Interviewer: A histidine stands out on this target's helical binding site, a ring that can both pack and form hydrogen bonds. The protein is a predicted PIN-domain nuclease from Actinomycetes, and its partner is a 73-residue minibinder.

The target sequence is: MRFLADKNISVRLCDHLRAAGHDAVHVDHVGLYDAGDADLLEHARFDQRVVVSAFTDFGLLLAAQRSYGPSVLLTREISVAPAAVLADYFLAHLDLVAHDLRQGAIVAFGAHGIRVRRLPLG

The starting binder is: SDIEDFLADNAGFSERQKIANAKLEHAMLKDRLDRSKDPKERKALKELIKRKLRVYIRLLDDKEYFKKALKEV

A model of the two together, with the target as the first chain:
Amino acid sequence: MRFLADKNISVRLCDHLRAAGHDAVHVDHVGLYDAGDADLLEHARFDQRVVVSAFTDFGLLLAAQRSYGPSVLLTREISVAPAAVLADYFLAHLDLVAHDLRQGAIVAFGAHGIRVRRLPLG
Amino acid sequence: SDIEDFLADNAGFSERQKIANAKLEHAMLKDRLDRSKDPKERKALKELIKRKLRVYIRLLDDKEYFKKALKEV
């Protein structure tokens, strides 16, 4: 699967995802580290990538645009975990949400569960 | 019991998913412990972490990971 990681996501998480066979890029490595949330979503939509981020502001932007994508994976509740632990969790549960992410969804990885909201919001 | 709670919380997950869930839970509790400055809270968190690690060691296949974590508490 193709991912774009926001600046609040460890570069090491992207390394782990790539080692598992995913096409993961970090904003620091593609010249997007200063991109605002709306610009990040636009680049991810154009490049057909799932955005990985710790923040929830993307929901408001996607709802306002009535957008069908990009899909977003949120890690806010668990972002304090070491990159290797977060990567293991991500890879172990990705199949549960992969179909929703391909169709357009906001997925939240939490300490007590995984939540899925299909796009468009609202 | 601690074992019954774990089984209920992880119902429907594969062994790989249960191990990942346990490692994440441990990391979250460790972060909370590391940031706490209250001696009573720290003592309670250490006891909770040890109890959960013993359940993971008993029930999950990645025992050496959790045994190492238990020694570090």

How do they meet?

Designer: All the structures and effects here are computed predictions, with no experiment behind them. The binder's loop residue Phe13 rests against that histidine, target His93. From the binder's second helix, Asn21 hydrogen-bonds to His93, while Gln17 touches both His93 and Ala92 and hydrogen-bonds to the Ala92 backbone. On the same helix, Arg16 lies against target Leu91 and Ala92, and Leu24 against target Ile78, Val85 and Tyr89. Further along, Ala27 meets target Ala81, Met28 covers target Ile78 and Val80, and Asp31 also reaches Val80.

Interviewer: Does the binder mutation Asp31→Trp make the association less stable?

Designer: No, it is predicted to become more stable. Both side chains contact target Val80, but a broad aromatic ring probably suits that nonpolar surface better than a carboxylate does. The gain comes even though binder Ala27 loses its packing against target Ala81. This variant becomes the running best, on which further mutations are made.

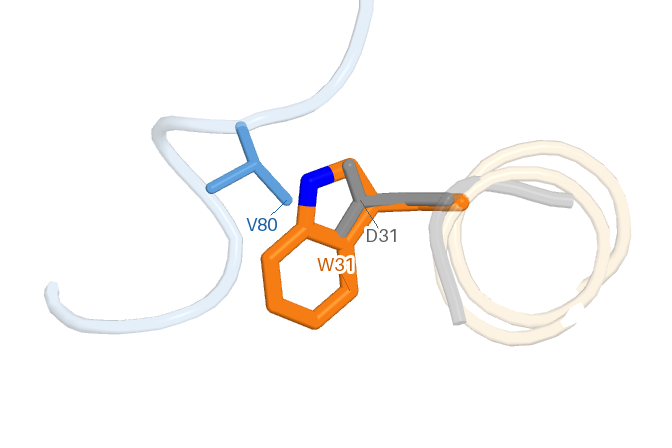
Asp31→Trp beside target Val80, with the old side chain in gray, the new one in orange and the target in blue. Each close-up shows one of several predicted models, with close polar atoms joined by dashes; the description keeps to bonds found in a majority of the models.

Interviewer: For binding, is Arg16→Glu/Ala20→Lys an upgrade or a downgrade?

Designer: A large predicted downgrade. In the running best, Arg16 leans on target Ala92, and Ala20 grazes target Asp88, Tyr89, Ala92 and His93. The variant cannot be placed reliably on the target. Lysine may be too long for the alanine's space, and the charge reversal at 16 may also hurt, but their effects can't be separated.

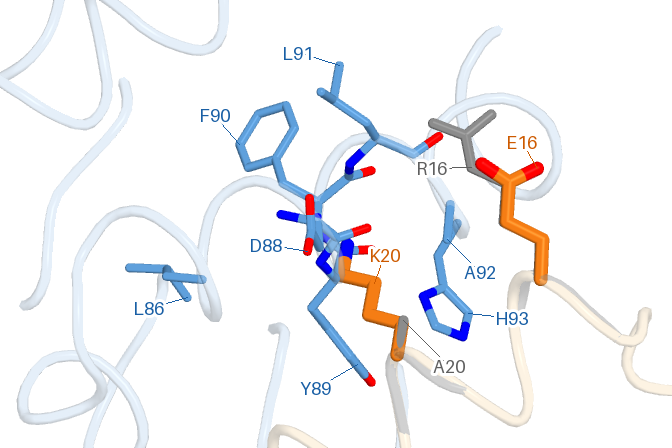
Arg16→Glu/Ala20→Lys laid onto the earlier design's pose, near target residues including Asp88, Tyr89, Ala92 and His93.

Interviewer: Does Ala44→Glu/Leu48→Lys retain less affinity than the running best?

Designer: No, it is predicted to hold more, and both mutations are carried forward. They sit on the binder's third helix and make no lasting contact with the target before or after, so contacts don't explain the gain. Glutamate and lysine a turn apart might steady the helix with a salt bridge, though that is conjecture.

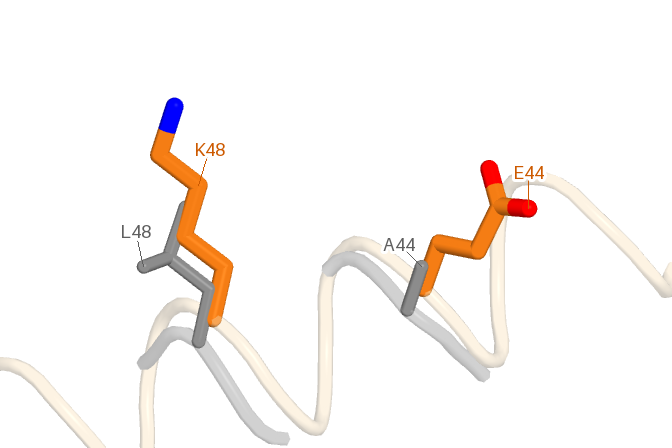
Ala44→Glu/Leu48→Lys, with no target residue near enough to show.

Interviewer: Does Arg35→Lys destabilize the association?

Designer: No, modelled stability is about the same. The mutation preserves a positive charge on the second helix, where neither side chain consistently reaches the target. The running best keeps Arg35.

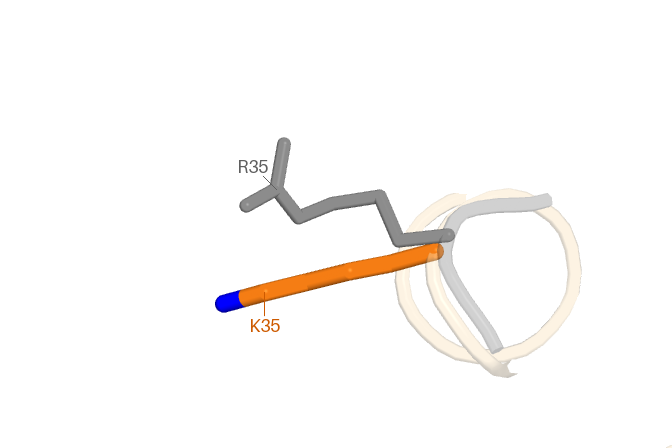
Arg35→Lys, with no target residue within drawing distance.

Interviewer: Is Ala20→Val a step up or down for binding?

Designer: A long step down in the predictions. Where alanine only skims the surface, valine presses against target Asp88, Tyr89 and Ala92. Binder Met28 also trades its contact with target Val80 for one with Ala111. That suggests the branched side chain crowds a close approach between helices and nudges the binder out of position. Ala20 stays.

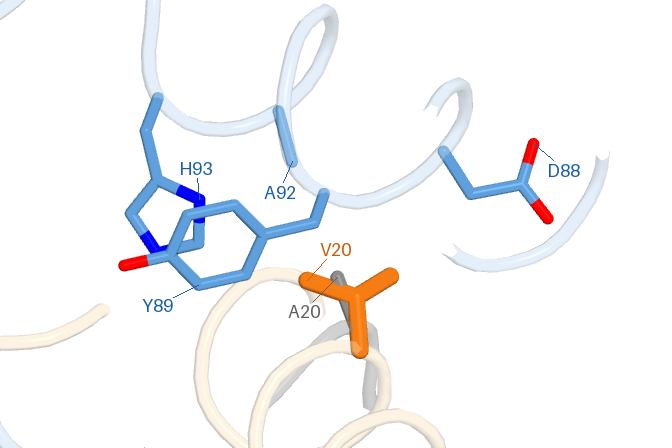
Ala20→Val with target Asp88, Tyr89, Ala92 and His93.

Interviewer: Does Lys23→Glu/Leu24→Glu keep less affinity than the running best?

Designer: Yes, far less is predicted. Beforehand, Lys23 brushes target Val85 and Leu24 nestles among target Ile78, Val85 and Tyr89. Afterward, no dependable bound arrangement emerges. Putting a charge into that hydrophobic patch is a likely cost, although the mutation at 23 could contribute too.

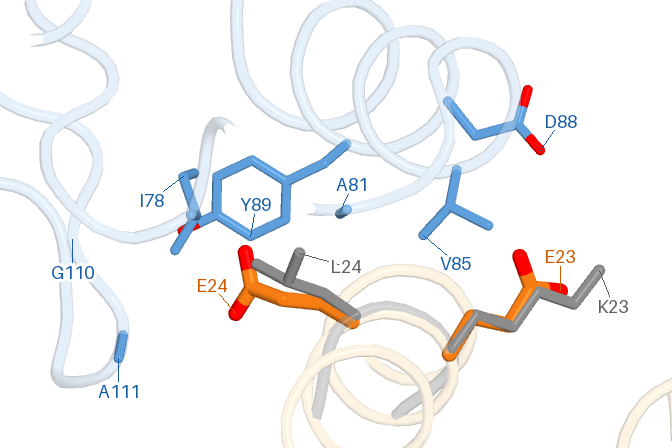
Lys23→Glu/Leu24→Glu overlaid on the earlier design's pose, with target residues including Ile78, Val85, Asp88 and Tyr89.

Interviewer: Is the complex less stable with Arg16→Asn/Met28→Leu?

Designer: No, its computed stability hardly changes. The shorter asparagine only just reaches target Ala92. Leu28 keeps methionine's contact with target Ile78, loses those with Glu77 and Val80, and picks up Ala111. Both mutations could be harmless, or one could offset the other. Neither is carried forward.

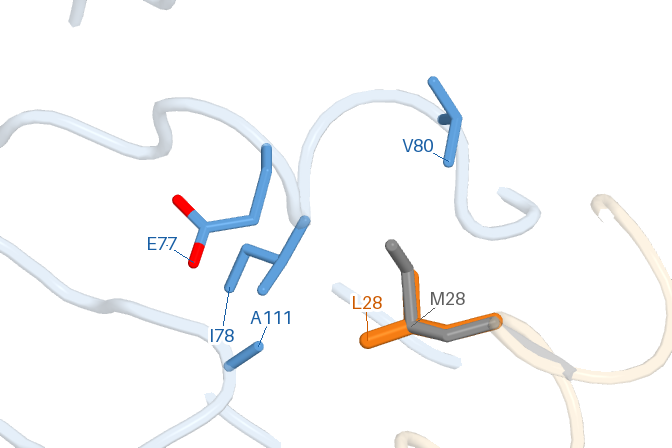
Met28→Leu with target Glu77, Ile78, Val80 and Ala111.

Interviewer: Is Lys23→Ile an upgrade or a downgrade?

Designer: A downgrade in predicted binding, so Lys23 stays. Isoleucine settles against target Val85, which lysine merely brushes, and binder Phe13 gains contact with target Leu96. The added packing doesn't account for the loss. This spot at the interface's edge may prefer a flexible, charged side chain that is comfortable in water.

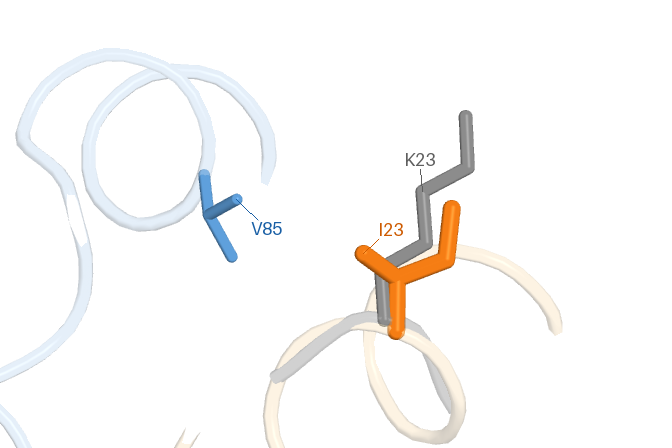
Lys23→Ile beside target Val85.

Interviewer: Does Phe13→Tyr retain less affinity than the running best?

Designer: No, its expected affinity is about the same. Tyrosine preserves the ring's contact with target His93 and extends to Leu96, with no evident benefit from the extra reach. Either aromatic seems to serve in this loop, and Phe13 remains.

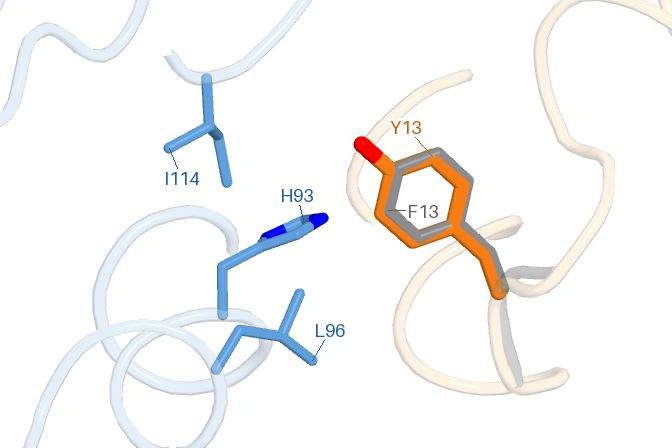
Phe13→Tyr with target His93, Leu96 and Ile114.

Interviewer: Does Asp9→Lys make the association less stable?

Designer: No, the modelled association becomes more stable, and Lys9 joins the running best. On the binder's first helix, aspartate has no persistent target contact, while lysine lightly touches Ala111 in a target loop. So faint a contact explains little. The switch from negative to positive charge may matter more, but no charged partner is apparent.

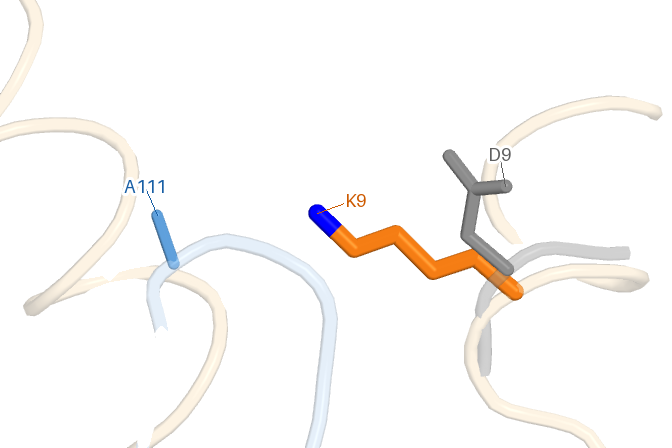
Asp9→Lys near target Ala111.

Interviewer: Which way does Arg16→Ala/Ala27→Phe move binding?

Designer: Sharply down, by prediction. Alanine at 16 retains only a trace of arginine's contact with target Ala92. At 27, alanine's glancing contacts with target Ala81, Pro82 and Val85 give way to a ring set against Val80, Ala81 and Pro82. The cost could come from losing arginine, from wedging in the ring, or from both.

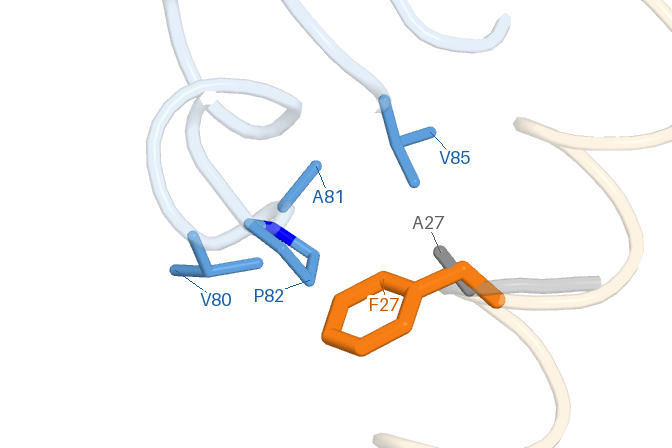
Ala27→Phe with target Val80, Ala81, Pro82 and Val85.

Interviewer: Does Gln17→Ser hold less affinity than the running best?

Designer: Yes, its predicted affinity is lower. Serine still hydrogen-bonds to the backbone of target Ala92 and touches His93, but it no longer packs against Ala92, and binder Met28 loses contact with target Glu77. Glutamine's longer side chain seems to supply a fit that the hydrogen bond alone doesn't, and Gln17 stays.

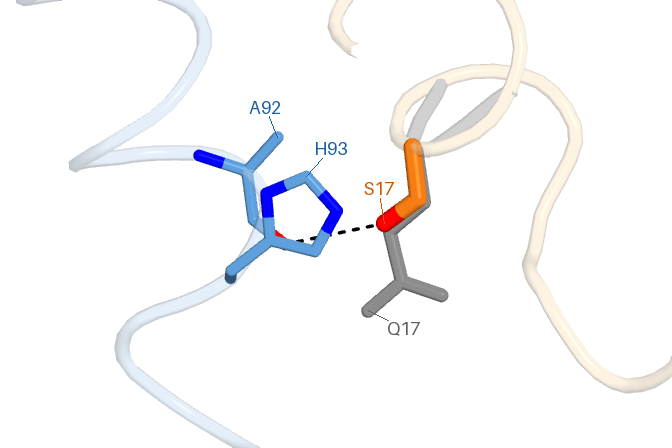
Gln17→Ser with target Ala92 and His93.

Interviewer: Does Arg16→Leu weaken the association?

Designer: Yes, it is computed to be less stable. Arginine lies along target Ala92, whereas leucine scarcely meets it. Although leucine is more hydrophobic, its shorter, branched shape may be a poor substitute for arginine's flexible stem.

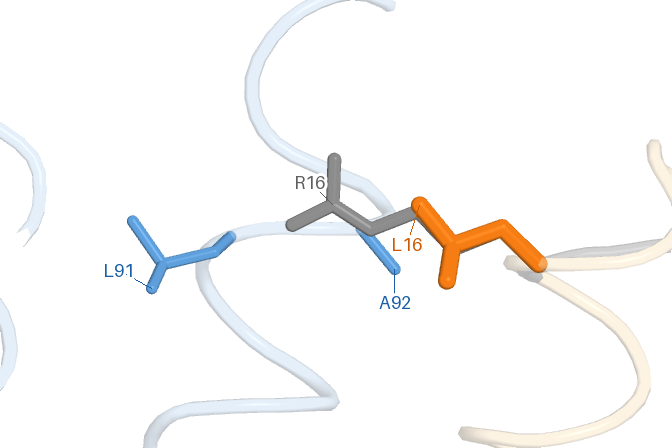
Arg16→Leu with target Leu91 and Ala92.

Interviewer: For binding, is Gln17→Arg/Leu24→Phe an upgrade or a downgrade?

Designer: A major downgrade in the predictions. Gln17 supplies the hydrogen bond to target Ala92, and Leu24 fits against target Ile78, Val85 and Tyr89. With both enlarged, the binder's position becomes too uncertain to assign contacts. Crowding is plausible at either site, so neither mutation can be singled out.

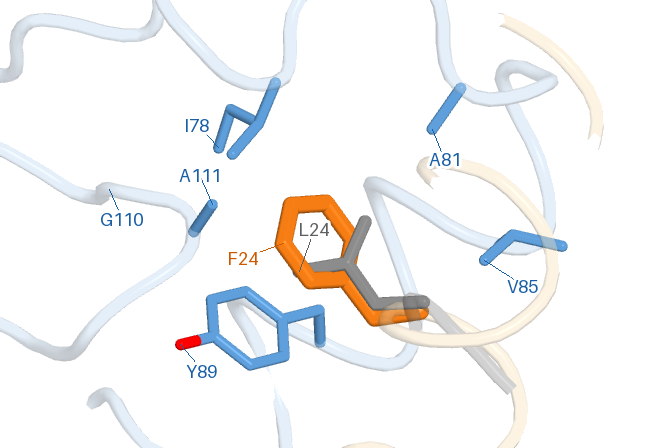
Leu24→Phe with target residues including Ile78, Ala81, Val85 and Tyr89.

Interviewer: Does Lys23→Phe retain less affinity than the running best?

Designer: Yes, much less is expected. Lysine sits just within reach of target Val85 and Asp88, while the phenylalanine variant has no trustworthy bound structure. As with isoleucine here, a hydrophobic side chain replaces a positive one, perhaps removing a loose attraction to Asp88. The ring's bulk may add to the cost.

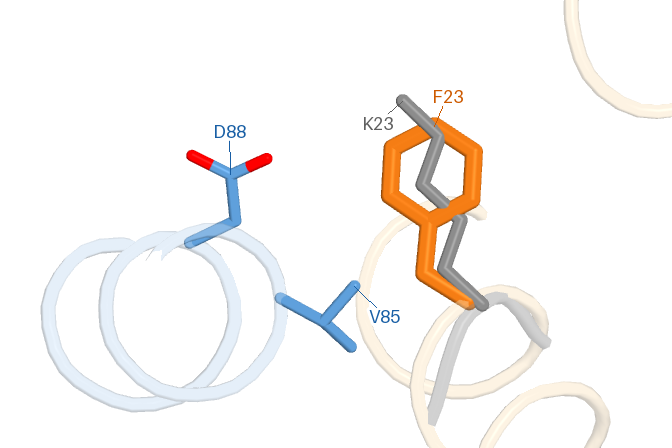
Lys23→Phe with target Val85 and Asp88.

Interviewer: Does Arg16→Phe make the association less stable?

Designer: Yes, far less stable as modelled. Arginine's packing against target Ala92 dwindles to a light touch. That alone can't explain the size of the loss, since asparagine also loosens this contact and breaks even when paired with Met28→Leu. Together with the leucine result, it suggests that bulky hydrophobic side chains suit this position poorly.

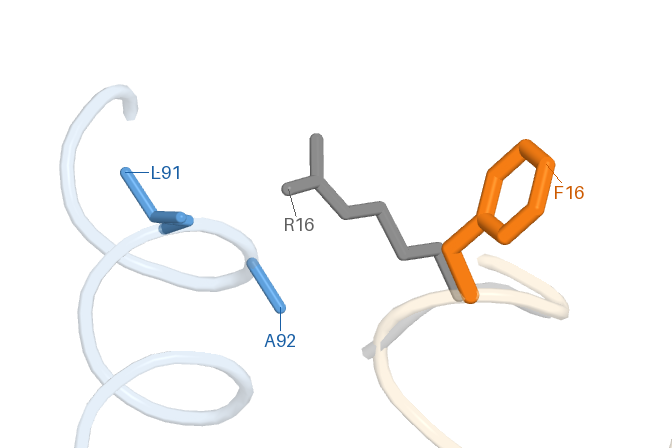
Arg16→Phe with target Leu91 and Ala92.

Interviewer: Which design comes out best overall?

Designer: The one carrying Asp9→Lys/Asp31→Trp/Ala44→Glu/Leu48→Lys. It is predicted to bind far better than the starting binder, and its interface is modelled with confidence.

Its sequence is: SDIEDFLAKNAGFSERQKIANAKLEHAMLKWRLDRSKDPKERKELKEKIKRKLRVYIRLLDDKEYFKKALKEV

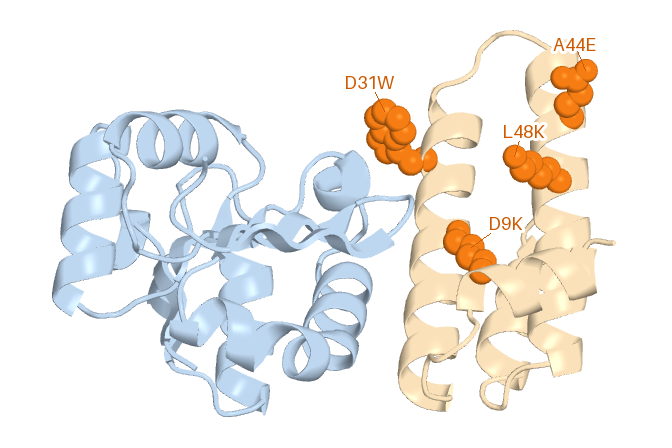
The whole final complex, with the target in pale blue, the binder in pale orange and the side chains that differ from the start as orange spheres.

Interviewer: What does this target want from a binder?

Designer: The predictions favor a helix with polar contacts at one end and hydrophobic ones at the other. At the polar end, binder Gln17 and Asn21 hydrogen-bond to the target's Ala92 backbone and His93 respectively, although Asn21 is never varied. Beside them sit Arg16 and an aromatic ring at loop position 13. At the hydrophobic end, binder Leu24 fits target Ile78, Val85 and Tyr89, Met28 spans target Glu77, Ile78 and Val80, and tryptophan at 31 is preferred to aspartate against Val80.

Between the two ends, the predictions favor a small alanine at binder position 20 and lysine at 23. Away from the main interface, they favor Lys9 and the Glu44/Lys48 pair. They argue against added bulk at 20, large hydrophobic side chains at 16 or 23, and shortening Gln17. Charge or an aromatic ring at 24, and a ring at 27, also look risky, though that evidence comes only from paired mutations.